Nanobody variants against a clostridial hemerythrin-like domain-containing protein

The binder covers a mostly helical surface, edged by loops, on a hemerythrin-like domain-containing protein from Clostridia. It is a 116-residue nanobody. All structures and shifts in binding described here come from computation, not from experiment.

Target sequence: MRAEFDETLVTGNEMIDGQHKELIDKINKLLDSCEVGNDKLTAIKTLDYLADYTDFHFGEEEKLQESISYPGIEQHKKEHEKLRRVVEELHEMLEEQEGPTEAFVAQVQENVINWLYNHIKGFDRSVAEYKNMRGNSEIL

Starting design: QLQLVESGGGLVQAGGSMRLSCAASGSIDYAVLGWHRQAPGKQRELVAAISPFGASYDDSVKGRFTISRDNTKNTVYLQMNSLKVEDTAVYYCARVLSGPRGRAYWGQGTQVTVSS

Numbering runs sequentially along each chain and follows no antibody scheme. In the starting design, CDR1 lies against the target helix that carries Phe123, Ser126, Glu129, Tyr130 and Met133, and framework residues meet the same helix at Met133 and Arg134. CDR2 spans from there to the target's Tyr70–His76 segment, while CDR3 reaches the target's Val10, Thr11, Met133 and Ile139. Each round makes one or more changes to the working design, meaning the best variant so far, and is judged against it.

Round 1. Introducing V32S in CDR1 is predicted to lower binding to the target. The binder's Val32 rests against target Ser126, Glu129, Tyr130 and Met133, and with serine there the complex cannot be modelled reliably. A smaller, polar side chain probably covers this partly hydrophobic patch less well. Val32 stays.

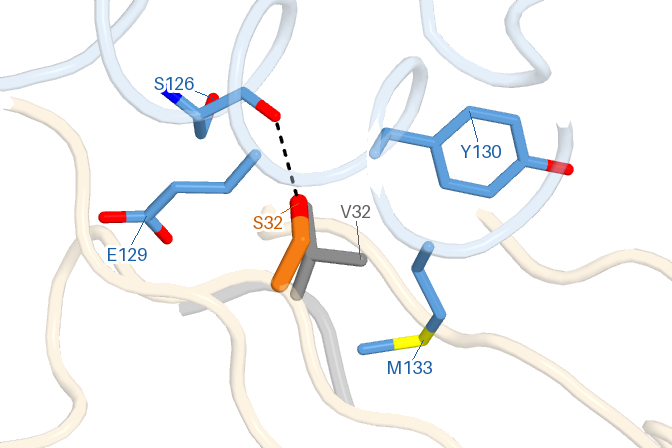
V32S beside target Ser126, Glu129, Tyr130 and Met133, with the old side chain in gray, the new one in orange and target residues in blue. Only one of the repeated predictions is pictured each time, with dashes for its possible hydrogen bonds; the text goes by what most predictions agree on, which may be fewer bonds.

Round 2. With F53P and G54H together in CDR2, predicted binding is worse than that of the working design. The binder's Phe53 lies against target Tyr70, Gly72, Gln75, His76 and Phe123, while Gly54 only grazes target Pro71 and Gly72. The variant has no dependable placement. Proline may constrain the turn unfavorably, or histidine may not suit a backbone shaped around glycine, but the effects cannot be separated. Neither change is kept.

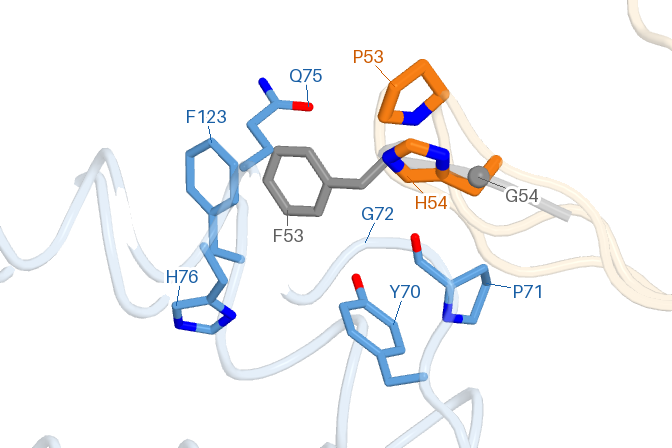
F53P and G54H with target Tyr70, Pro71, Gly72, Gln75, His76 and Phe123.

Round 3. Consider S56T in CDR2: relative to the working design, predicted affinity is lowered. The binder's Ser56 touches target Tyr130 and forms a hydrogen bond with it. Threonine retains a hydroxyl, yet the variant's position on the target is uncertain. Branching next to the backbone may be awkward here, though no modelled contact confirms this. Serine remains.

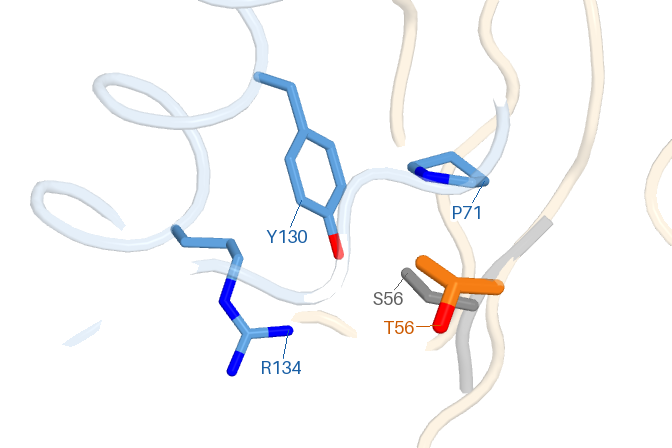
S56T with target Pro71, Tyr130 and Arg134.

Round 4. Should the binder carry P52Y in CDR2, its affinity is expected to fall. Its Pro52 sits against target Ser126, whereas the tyrosine variant yields no trustworthy bound structure. A large aromatic ring may be hard to accommodate so close to the helix. The change is dropped.

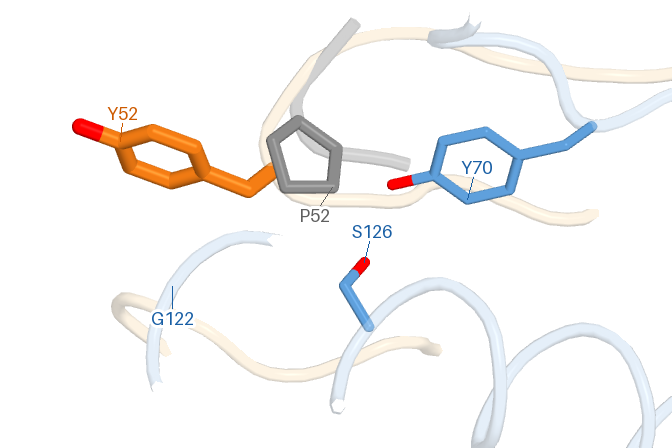
P52Y with target Tyr70, Gly122 and Ser126.

Round 5. If R95Y is built into the base of CDR3, the binder is predicted to become a looser partner. Its Arg95 makes only glancing contact with target Glu129 and Met133, and the variant cannot be placed with confidence. Such light contact explains little. Losing a positive charge near the glutamate, or disturbing the support for the loop, could be responsible. Arg95 is retained.

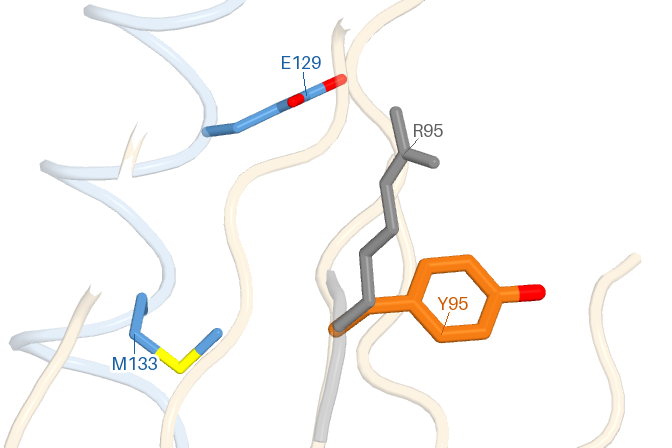
R95Y with target Glu129 and Met133.

Round 6. Introducing V32I and L33Y together in CDR1 lowers computed binding. The binder's Val32 meets target Ser126, Glu129, Tyr130 and Met133, while Leu33 just brushes Met133. No reliable arrangement emerges once both are enlarged. Isoleucine could crowd the helix, or tyrosine could disturb the nanobody's own packing, so neither can be blamed alone. Both are set aside.

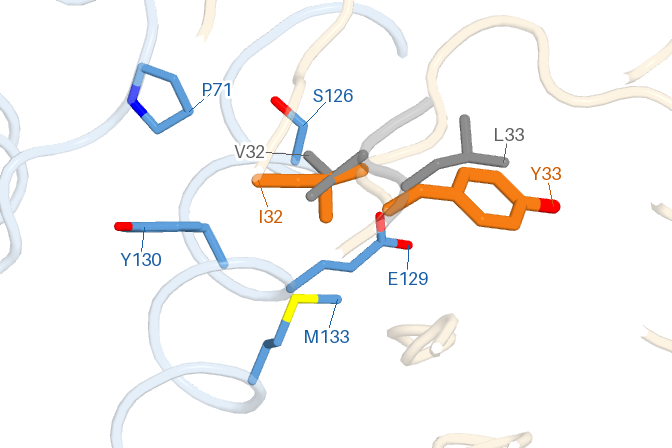
V32I and L33Y with target Pro71, Ser126, Glu129, Tyr130 and Met133.

Round 7. With G102P in CDR3, predicted binding is far better than that of the working design. The binder's Gly102 has no lasting contact with the target. Pro102 lays its nonpolar ring against target Ile139, and the binder's Ala104 comes to rest on that residue too. The gain plausibly reflects both this hydrophobic contact and a less floppy loop once glycine is gone. G102P enters the working design.

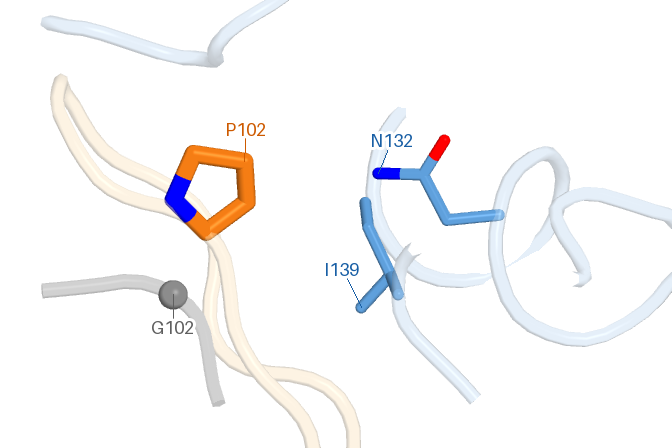
G102P with target Asn132 and Ile139.

Round 8. Consider P52Q in CDR2: predicted affinity is neither clearly raised nor lowered. The binder's Pro52 touches target Ser126, but Gln52 finds no steady partner, and the backbone hydrogen bond from binder Tyr30 to Ser126 also disappears. Proline thus seems dispensable, and flexible glutamine may avoid the crowding suspected for tyrosine. With nothing gained, Pro52 stays.

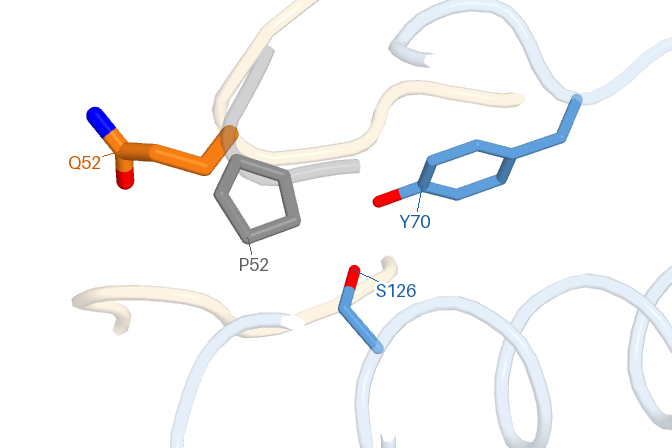
P52Q with target Tyr70 and Ser126.

Round 9. Should the binder carry G34W in CDR1, its modelled affinity falls. Gly34 scarcely reaches target Met133, whereas tryptophan presses on both Tyr130 and Met133, and CDR2 picks up contacts with target Pro71, His76 and Phe123. However, binder Val32 loses target Glu129, and framework Leu46 loses target Met133 and Arg134. The bulky ring appears to act as a wedge, making new contacts at the expense of a better fit. Gly34 is kept.

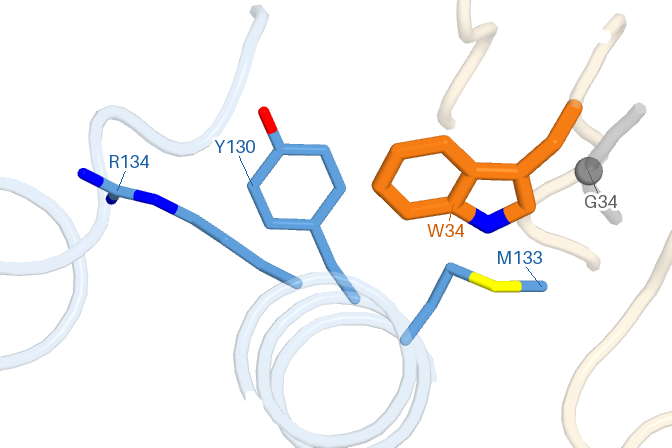
G34W with target Tyr130, Met133 and Arg134.

Round 10. If S51A in CDR2 and S98G in CDR3 are made together, the target is predicted to find the binder a tighter partner. Binder Ala51 lies against target Tyr70, as the serine does. Binder Ser98, which in the current working design leans on target Glu129 and makes a backbone hydrogen bond to it, gives way to a glycine that keeps only the bond. The binder's Val96 now meets Glu129. Alanine may suit the aromatic neighbor better, and glycine may let CDR3 settle closer, but neither is tested alone. Both are carried forward.

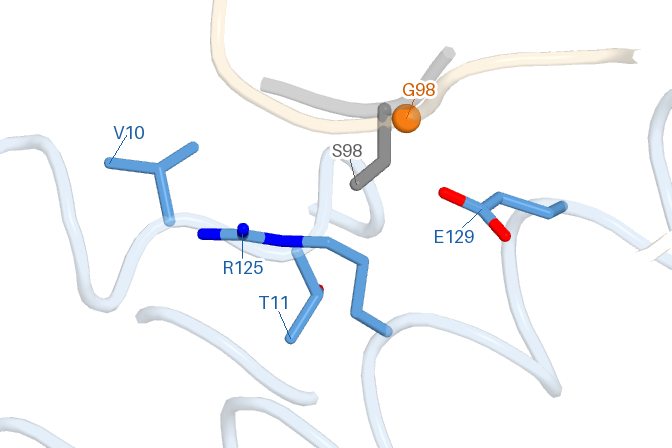
S98G with target Val10, Thr11, Arg125 and Glu129.

Round 11. Introducing F53Y in CDR2 with L97V in CDR3 leaves predicted binding about the same. Either ring at binder position 53 contacts target Gln75 and Phe123, and either aliphatic residue at 97 only skims target Glu129. The added hydroxyl gains no evident partner, consistent with a largely unchanged interface. Neither change is adopted.

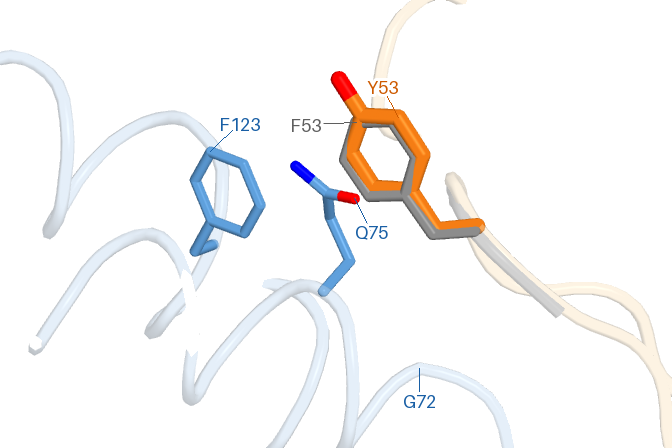
F53Y with target Gly72, Gln75 and Phe123.

Round 12. With L97R in CDR3, computed binding is roughly equivalent to that of the working design. Arginine could in principle pair with target Glu129, but like leucine it makes only marginal contact, and no salt bridge appears. Placing an opposite charge nearby does not seem to be enough. Leu97 remains.

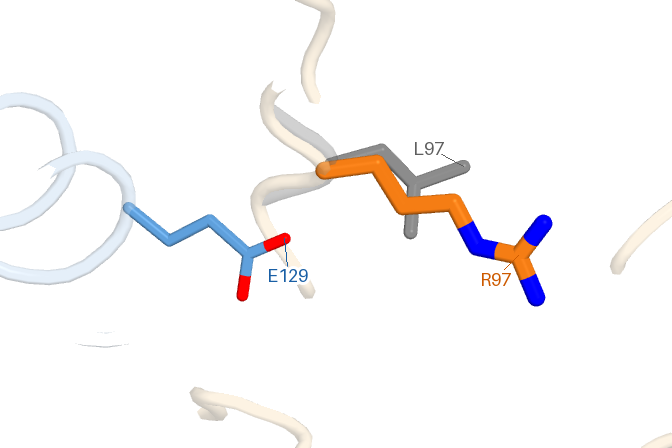
L97R with target Glu129.

Round 13. Consider F53G in CDR2: relative to the working design, predicted affinity is raised. The binder gives up the ring that lies on target Gln75 and Phe123, and Gly53 only brushes target Pro71, Gly72 and Gln75. In exchange, binder Pro52 reaches target Phe123, and binder Pro100 reaches target Glu7. Less bulk or a freer turn may let the whole nanobody seat better. The proline tried in round 2 would not offer that freedom, although it comes with a second change. F53G joins the working design.

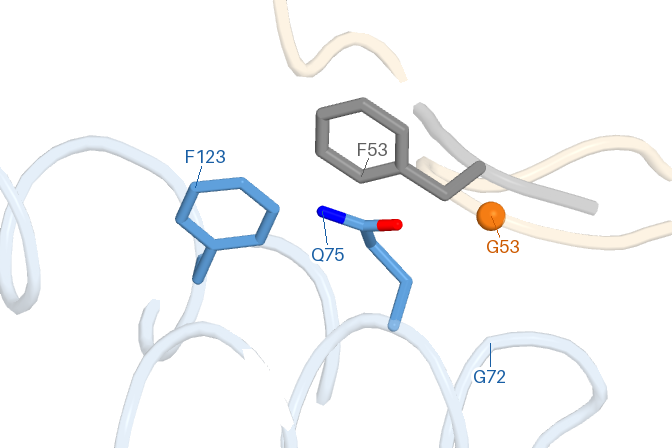
F53G with target Gly72, Gln75 and Phe123.

Round 14. Should the binder carry V32F in CDR1, its affinity is expected to fall sharply. Valine fits among target Ser126, Glu129, Tyr130 and Met133, while phenylalanine leaves no credible model of the complex. Taken with the serine result, this suggests a site that needs nonpolar cover but has little spare room. Val32 stays.

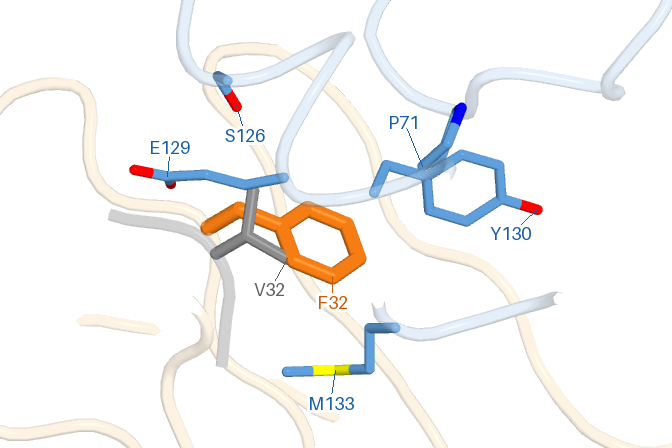
V32F with target Pro71, Ser126, Glu129, Tyr130 and Met133.

Round 15. If R103T is built into CDR3, the binder is predicted to be an essentially unchanged partner. Arginine and threonine alike hardly reach target Ile139. A hydrogen bond between the backbones of binder Gly99 and target Thr11 is lost without apparent cost. The charge at 103 seems to matter little, and the working design keeps Arg103.

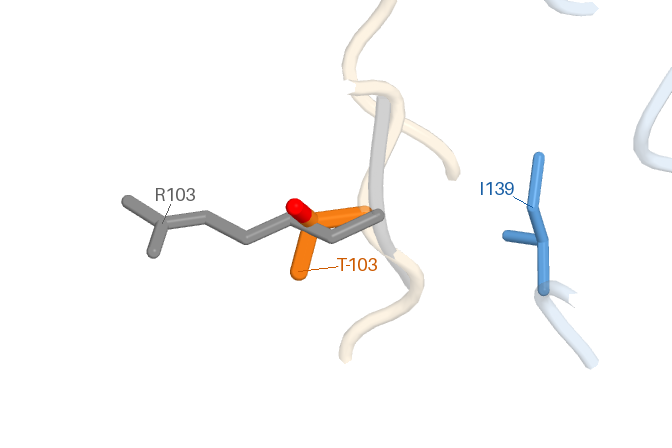
R103T with target Ile139.

Round 16. Introducing P102R in CDR3 leaves predicted binding about where it is. In place of proline's contact with target Ile139, arginine lies along target Asn132 and hydrogen-bonds to it and to the backbone of target Gly12. Target Glu129 gains a salt bridge with binder Arg95 and a backbone hydrogen bond with binder Val32. Meanwhile, binder Val32 and Val96 both lose target Met133, and Val96 shifts from target Glu129 to Asn132. The polar gains appear to balance the lost packing, so proline is not the only workable residue here. Pro102 is retained.

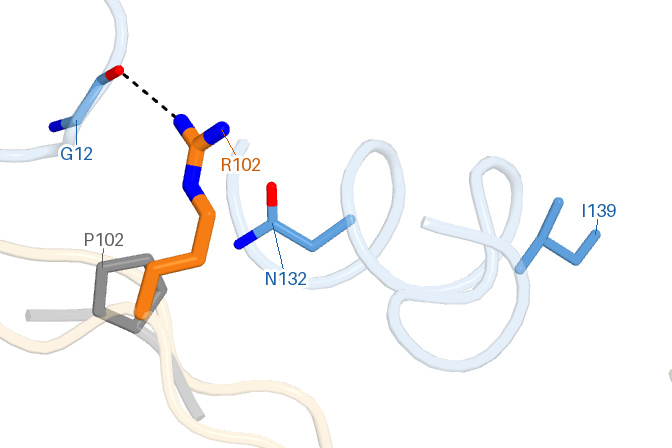
P102R with target Gly12, Asn132 and Ile139.

Round 17. With S56Y in CDR2, modelled binding is on a par with that of the working design. The binder trades serine's hydrogen bond to target Tyr130 for ring contacts with Tyr130 and Arg134, and binder Ala49 loses its contact with Tyr130. The exchange looks even, which suggests that size alone does not explain the loss with threonine in round 3, though the surrounding design differs. Ser56 stays.

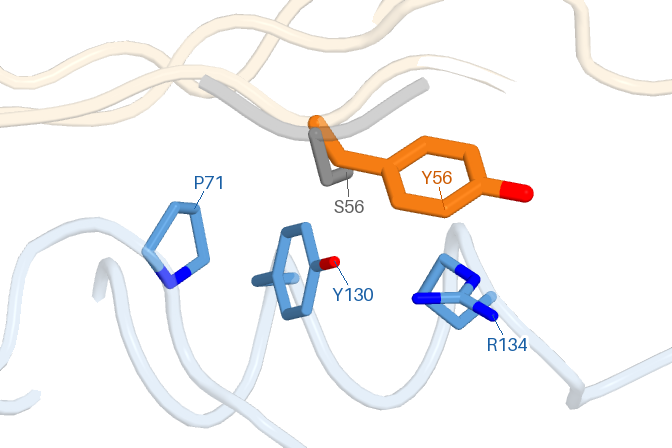
S56Y with target Pro71, Tyr130 and Arg134.

The best design overall is the one reached in round 13. It carries S51A, F53G, S98G and G102P, has a confidently modelled interface, and is predicted to bind far better than the starting design.

Final design: QLQLVESGGGLVQAGGSMRLSCAASGSIDYAVLGWHRQAPGKQRELVAAIAPGGASYDDSVKGRFTISRDNTKNTVYLQMNSLKVEDTAVYYCARVLGGPRPRAYWGQGTQVTVSS

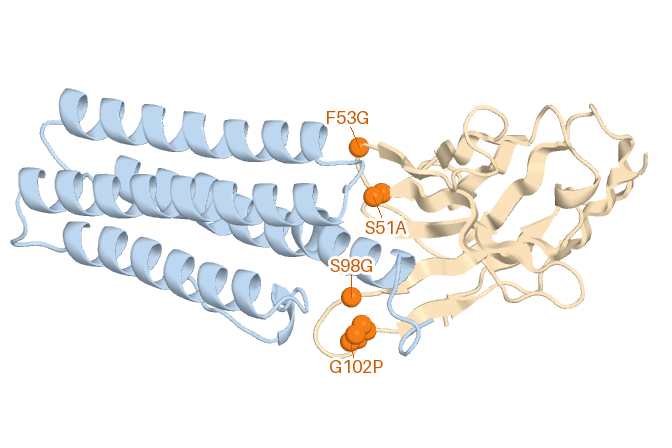
The whole final complex, with the target in pale blue, the binder in pale orange and the side chains that differ from the start as orange spheres.

The predictions favor a binder that lies close against the target helix from Gly122 to Arg134. Binder Val32 is central, and its compact nonpolar side chain fares better than serine and far better than phenylalanine. Around it, binder Tyr30 covers target Gly122 and Phe123, Ala49 meets target Tyr130, and His36, Leu46 and Val96 surround target Met133. These surrounding positions are never varied, so their importance is inferred from structure alone.

In CDR2, the predictions favor glycine over phenylalanine at 53, along with alanine at 51, whose benefit is seen only together with Gly98. Position 52 accepts proline or glutamine, and position 56 can engage target Tyr130 through either serine or tyrosine.

In CDR3, the largest predicted gain comes from replacing Gly102 with proline against target Ile139, and arginine does about as well through polar contacts. In the final model, the backbones of binder Gly98 and Gly99 hydrogen-bond to target Glu129 and Thr11, respectively. Binder Pro100 rests on target Glu7 and Val10, Arg101 forms a salt bridge with that glutamate, and binder Ala104 and Trp106 cover target Leu140. Positions 97 and 103 tolerate the changes tried.

The predictions argue against a polar serine or a bulky ring at binder position 32, tryptophan at 34, tyrosine at 52 or 95, threonine at 56, and the pairs V32I with L33Y and F53P with G54H. Overall, they favor compact side chains facing the central helix and a CDR3 that engages the loops beside it.